Fitting a nanobody to a pyridoxamine 5'-phosphate oxidase family protein

A surface that mixes charged side chains, greasy patches and exposed backbone asks several things of a binder at once: cover the hydrophobic parts, complement the charges, and leave no buried polar group without a partner. That is the problem at this site on a pyridoxamine 5'-phosphate oxidase family protein from Ruminococcus sp. YH-rum2234. All structures and binding effects here are computed, not measured.

The target sequence: MKEVYEFLKNCGTFYLATEENGQPHVRPFGAVCEFEGKLYIVTNNQKKVYRQMLKNGKVEICGMNNGKWIRVEGTVKEDLRREARVAMMENNTAALSSMYSVDDNLMTVLYFEGGTATIYSFTEEPKVIKM

The starting nanobody (VHH): QVQLVETGGGLVQTGGSLRLSCKASGRTDDIDAMGWFRQAPGKERDFVAKISIFKGATTYADSVKGRFTISRDNASNMVYLLMNNLKPEDTAVYYCAALVVIYGPGLKPEEYNYWGQGTQVTVSS

The predicted pose of the binder on its target:
Amino acid sequence: MKEVYEFLKNCGTFYLATEENGQPHVRPFGAVCEFEGKLYIVTNNQKKVYRQMLKNGKVEICGMNNGKWIRVEGTVKEDLRREARVAMMENNTAALSSMYSVDDNLMTVLYFEGGTATIYSFTEEPKVIKM
Amino acid sequence: QVQLVETGGGLVQTGGSLRLSCKASGRTDDIDAMGWFRQAPGKERDFVAKISIFKGATTYADSVKGRFTISRDNASNMVYLLMNNLKPEDTAVYYCAALVVIYGPGLKPEEYNYWGQGTQVTVSS
């Protein structure tokens, strides 16, 4: 888990794929944290991506850094607990604090419930990490 | 893809006012913030103001606080910069910018993903 988190953090920007009625949708994401041994992402409850993930939590992340790339596939679920939102804010304060607050009824966090991360390069065998 | 188009620049006397407008079009649903930057001749592009799309929270550079106001119209995807009490040092090309990826506080140009072509503001003595 820590290796997956660190890879995504060092990408700066990674891309999250969701599905709606059979159609894939992809957009950039930038904030990530590890909390309670799980990978968390953040969005807000007014975005299409949030509704897509609530309706179908099967997603994939792709991120590239230094000639390597990661694929993270799995199912995401919303964490409604305040402490999960606090963990995200504390790990990403500079990026998030001008946009959200933990009690704004807007900020939402979701976590990967299991899944598989695979790290690729052009020179080495893929590294598979069970989440 | 997001397109940003600025309007409202021009020539104005010291102490005067202008309102800049920025229209966002295209795939705008992923925009988290809109901002204004300015670039004077021979200088780098500097932060002026930012507004978060979903909360309407505003941030201003110290040099414009109390004189400039950023606002938005959700229905039209318009962001405005009302510039009052203009000074010759406000002379610059003003750029509208859109932030889609949040990994910093949004105060530097490299944090913004889409840019308009700019509009000239000239404040005469």

Numbering runs sequentially along each chain, without an antibody scheme. Each mutant is built on and compared with the baseline, the best design so far. Mutations are always in the binder.

The first mutant pairs D32→Q in CDR1 with P105→L in CDR3. The aspartate forms a salt bridge with target K47 and touches target M99, while the proline rests on target A94. Predicted binding is much weaker, and no reliable bound arrangement emerges. Losing the charge is a plausible cause, but the proline replacement could also contribute.

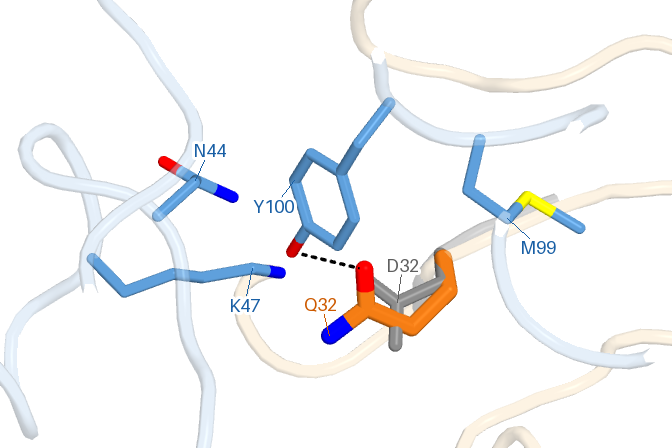
D32→Q beside target K47, M99 and Y100, with the old side chain gray, the new one orange and target residues blue. In every panel, a dashed line is a polar contact in that particular model; a bond that most other predictions lack is treated as absent in the text.

D32→G changes that same partner of target K47 on its own. This mutant scores far below the baseline and cannot be placed with confidence. The aspartate side chain appears to matter, though glycine may also loosen the loop.

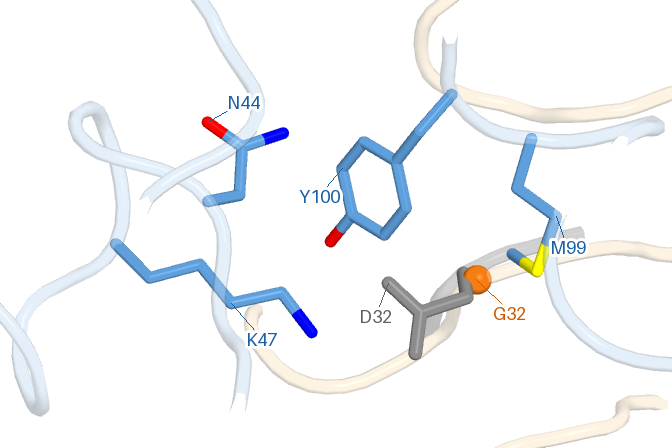
D32→G with target N44, K47, M99 and Y100.

In CDR2, S52→G and F54→L come together. The serine touches target M99, and the phenylalanine lies against target N44, Q46, K47 and L106. The predicted effect is negative, with the docking left uncertain. Both mutations shrink a contacting side chain, so either could be responsible.

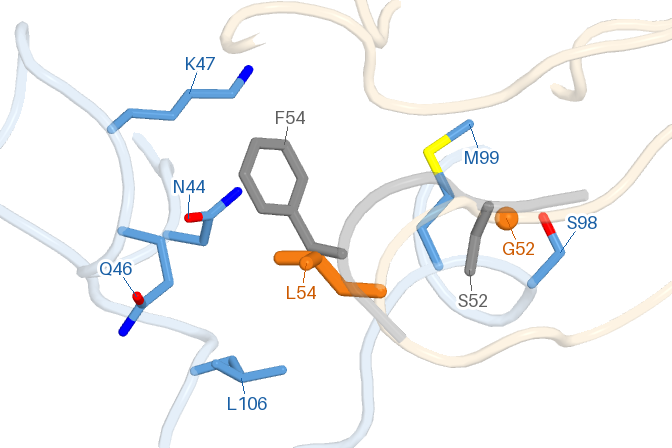
S52→G and F54→L among target N44, Q46, K47, M99 and L106.

Y103→W enlarges a CDR3 ring that only grazes target G12, T13 and A95. Predicted binding is about the same, and tyrosine stays. The tryptophan reaches target G30, a contact that apparently adds little.

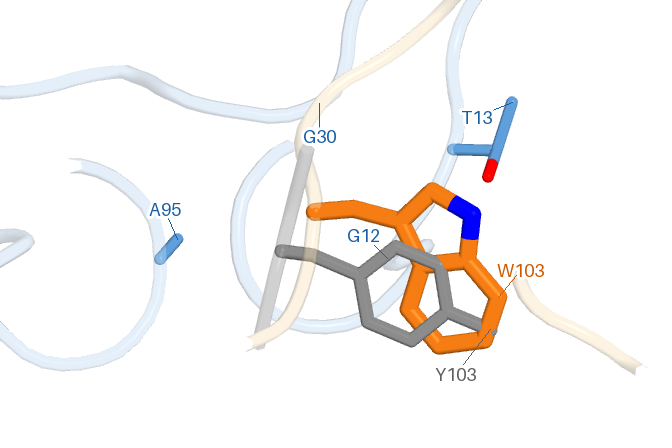
Y103→W near target G12, T13, G30 and A95.

Next door, I102→T puts a smaller, more polar residue where isoleucine meets the hydrophobic target residues A95, L96 and M99. The mutant scores level with the baseline and is not kept. Threonine touches the same residues, while binder V101 gains contact with target F29 and binder Y103 with target G30. Those additions may offset the smaller hydrophobic surface.

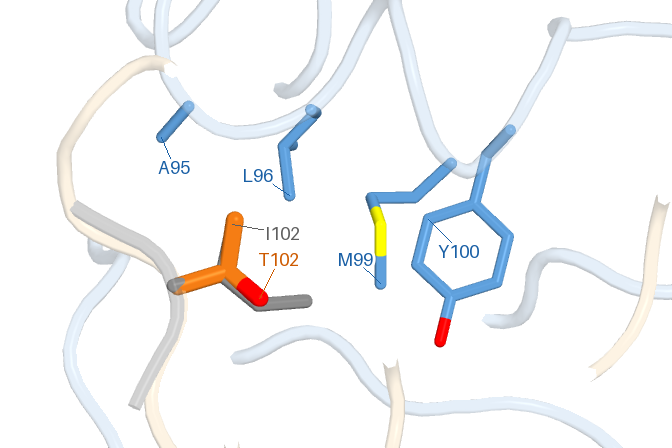
I102→T against target A95, L96, M99 and Y100.

F54→N swaps the ring lying on target N44, Q46, K47 and L106 for a short amide. Predicted binding is weaker, and the complex has no dependable geometry. Although much of this patch is polar, a broad ring probably covers the carbon portions of its side chains better than asparagine can.

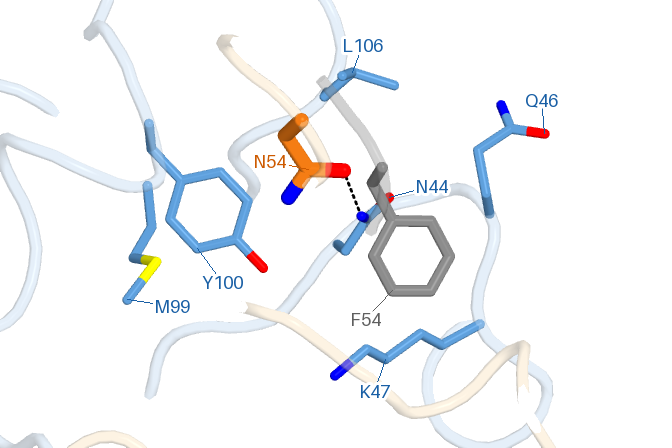
F54→N with target N44, Q46, K47 and L106.

I102→L keeps the size of the side chain on target A95, L96 and M99 but moves its branch one carbon outward. The predicted effect is large and positive, making this the new baseline. Leucine nestles against target L96, M99 and Y100, and its backbone hydrogen-bonds to the backbone of target A31. Binder D32 also gains a hydrogen bond to target Y100. Less bulk beside the main chain may let CDR3 settle more comfortably.

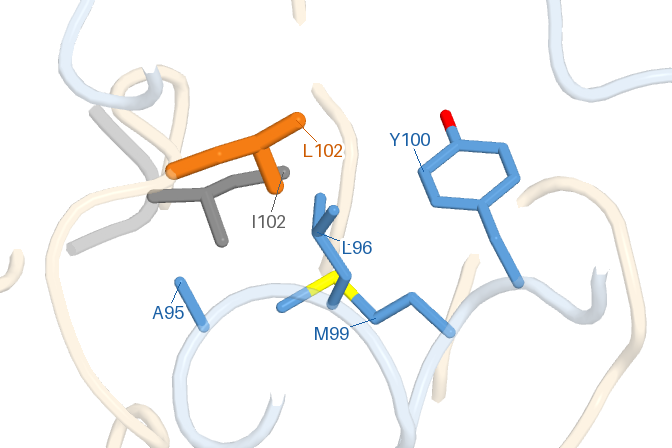
I102→L against target A95, L96, M99 and Y100.

In CDR1, D29→Y replaces an aspartate that leans on target K48. It scores below the baseline. Tyrosine still touches that lysine, so the cost may come from removing a negative charge near it, even though no salt bridge is modelled there.

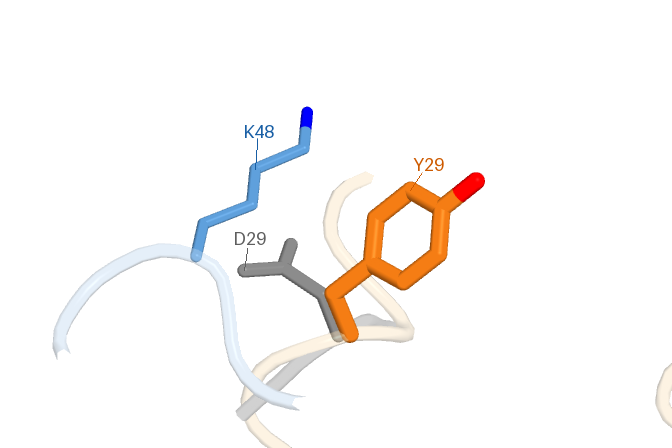
D29→Y beside target K48.

D30→T and L102→T alter two loops at once. In this baseline the aspartate just brushes target R27 and K47, while the leucine bonds to target A31 and touches target L96, M99 and Y100. Predicted binding is far weaker, with no trustworthy placement. Giving up leucine is a likely factor, since threonine earlier only matched isoleucine, but the two mutations are not separated.

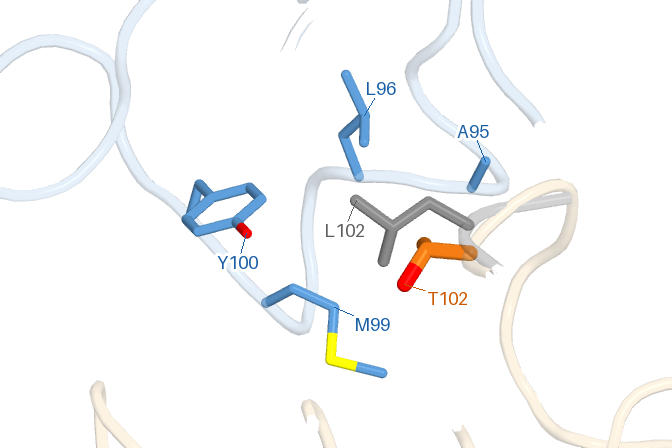
L102→T with target A95, L96, M99 and Y100.

D32→E adds a methylene to the acid that pairs with target K47 and both touches and hydrogen-bonds to target Y100. Predicted binding is stronger, and glutamate joins the baseline. Those interactions all persist. Binder K50 now touches target M99 and binder K55 touches target Y100, while binder D29 leaves target K48. The extra reach may preserve the salt bridge while letting CDR2 sit closer.

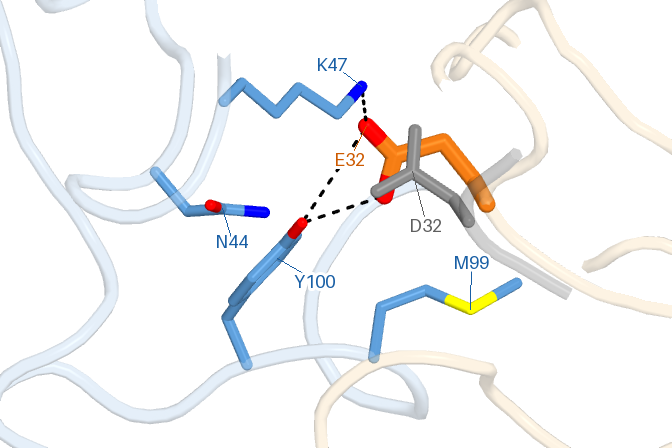
D32→E with target N44, K47, M99 and Y100.

Back in CDR3, V101→A trims a residue resting on target T13 and P28, and Y103→R replaces a ring now touching target G12. The pair scores above the baseline, and both are carried forward. Alanine sits on target P28 and F29, and arginine hydrogen-bonds to target T13. Binder D30 gains a salt bridge with target R27 and a backbone hydrogen bond with target K47, and binder D29 returns to target K48. Binder K55 loses its packing against target Y100 and D104. The nanobody seems to shift its seating, though neither mutation can be credited alone.

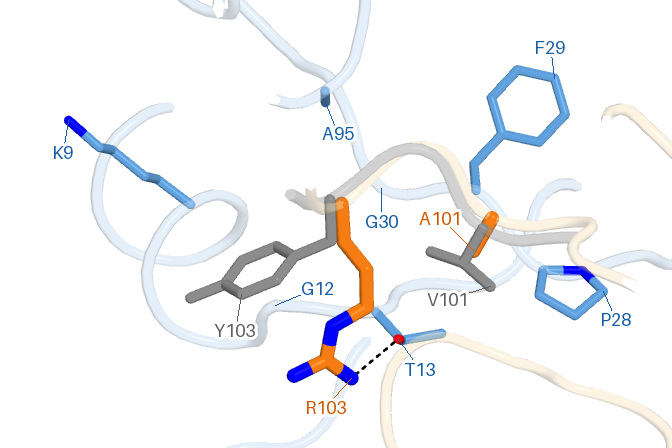
V101→A and Y103→R near target G12, T13, P28 and F29.

L102→V shortens the residue that now touches target L96 and bonds to the backbone of target A31. The predicted effect is negative. Valine keeps both interactions and adds target A95, while binder F54 gains target L106 and binder R103 gains target G30, so the contacts do not explain the decline. Like isoleucine and threonine, valine branches next to the backbone, a shape that may fit less well here.

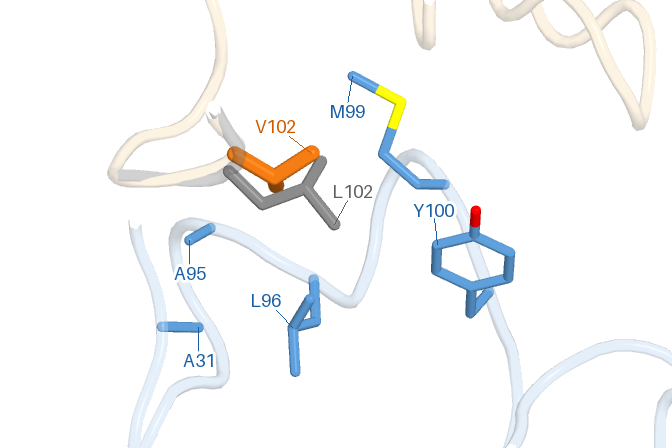
L102→V with target A31, A95, L96 and M99.

E32→D shortens the acid engaging target K47 and Y100, and the accompanying A101→G removes the methyl on target P28 and F29. Together they score below the baseline. Aspartate keeps the salt bridge and hydrogen bond but no longer packs against target Y100. Glycine forms a backbone hydrogen bond with target G30, and binder L99 and L102 pick up target M99 and Y100, respectively. However, binder L102 loses its bond to target A31, and binder D30 its salt bridge to target R27. These losses plausibly outweigh the gains.

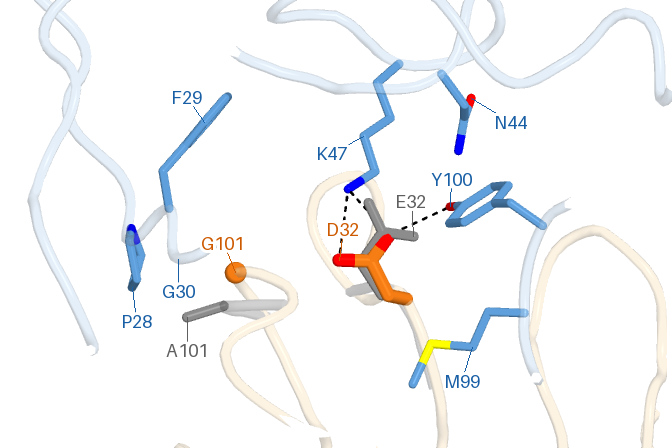
E32→D and A101→G with target P28, F29, G30, K47 and Y100.

S52→N places an amide where serine touches target M99. Predicted binding is essentially unchanged, so serine remains. Asparagine keeps that contact and hydrogen-bonds to the backbone of target S98, while binder R27 meets target H25. The new bond may only repay the cost of taking the amide out of water.

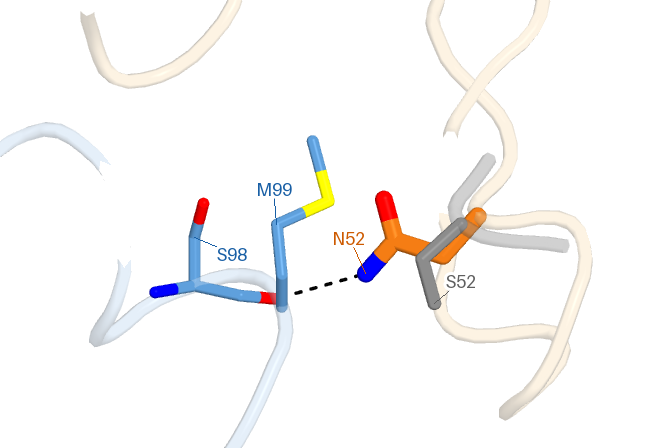
S52→N beside target S98 and M99.

F54→Y adds a hydroxyl to the ring on target N44, Q46 and K47, while K55→M replaces a lysine that forms a salt bridge with target D104 and touches target L106. The predicted effect is strongly negative, and the binding mode is unresolved. The missing charge, a poorly accommodated hydroxyl, or both could account for it.

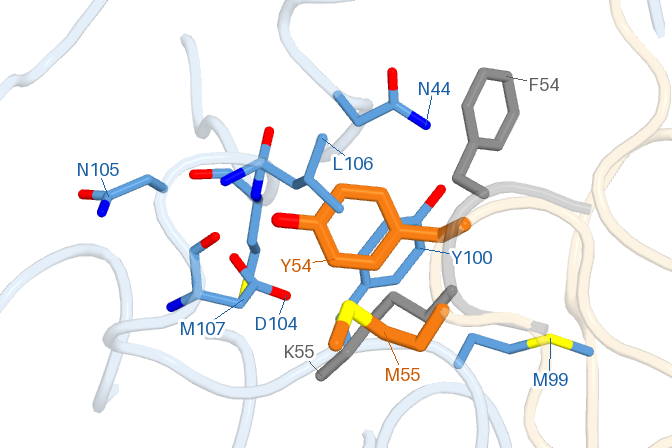
F54→Y and K55→M laid onto the baseline's pose, near target N44, D104 and L106.

V100→I adds a carbon to a CDR3 side chain lying on target P28. It scores about even with the baseline, which keeps valine. Isoleucine touches the same proline, and its extra bulk seems to find nothing more to cover.

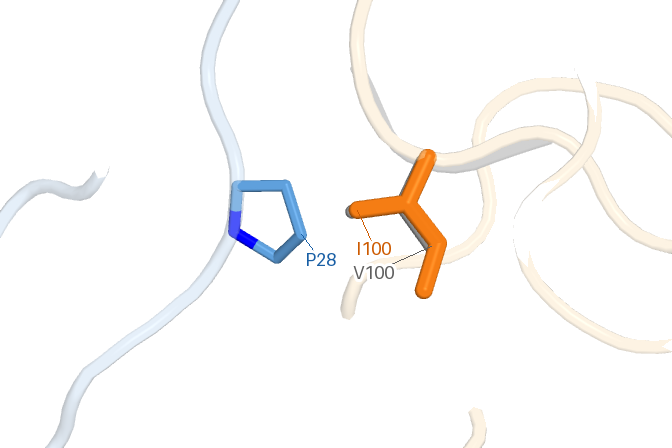
V100→I beside target P28.

R103→L exchanges the arginine that hydrogen-bonds to target T13 for a hydrophobic residue. The predicted effect is neutral, and arginine is retained. Leucine lies against target G12, T13 and G30, suggesting that packing can stand in for the hydrogen bond and that positive charge is dispensable here.

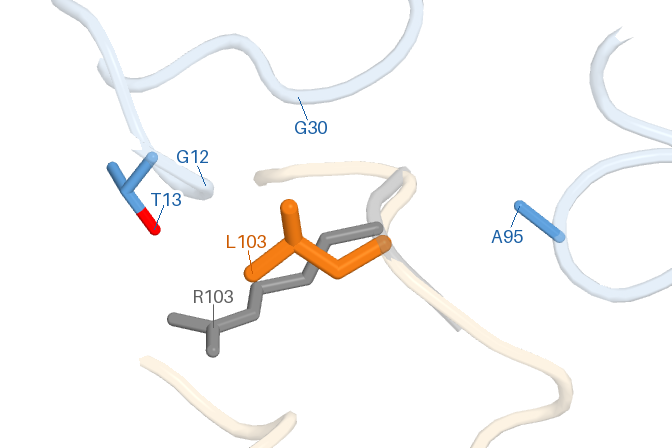
R103→L near target G12, T13, G30 and A95.

The best design overall carries D32→E, V101→A, I102→L and Y103→R, and its predicted binding is much stronger than that of the starting nanobody, with a confidently modelled interface.

Its sequence: QVQLVETGGGLVQTGGSLRLSCKASGRTDDIEAMGWFRQAPGKERDFVAKISIFKGATTYADSVKGRFTISRDNASNMVYLLMNNLKPEDTAVYYCAALVALRGPGLKPEEYNYWGQGTQVTVSS

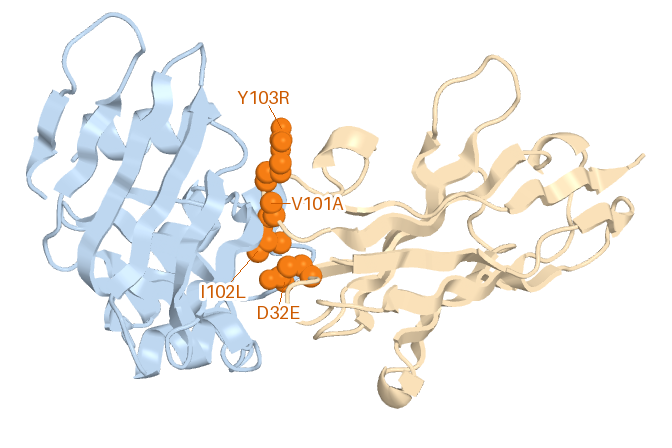
The whole final complex, with the target pale blue, the binder pale orange and side chains that differ from the start as orange spheres.

The predictions favor a binder anchored at its positions 102 and 32. At 102 they prefer leucine, with its side chain against target L96 and its backbone paired with target A31, over residues that branch beside the backbone. At 32 they prefer an acid that reaches target K47 and Y100, with glutamate ahead of aspartate.

Around those anchors, they favor phenylalanine at binder position 54 over the target's N44, Q46 and K47, and aspartate at binder position 29 near target K48. Binder D30 and K55, which pair with target R27 and D104, and a small alanine at binder position 101 also look worth keeping, though their evidence comes from paired mutations. Binder positions 52, 100 and 103 tolerate the single replacements tried. The changes to avoid are removing charges that complement the target, replacing the CDR2 phenylalanine, and chasing extra contacts at the expense of the anchors' fit.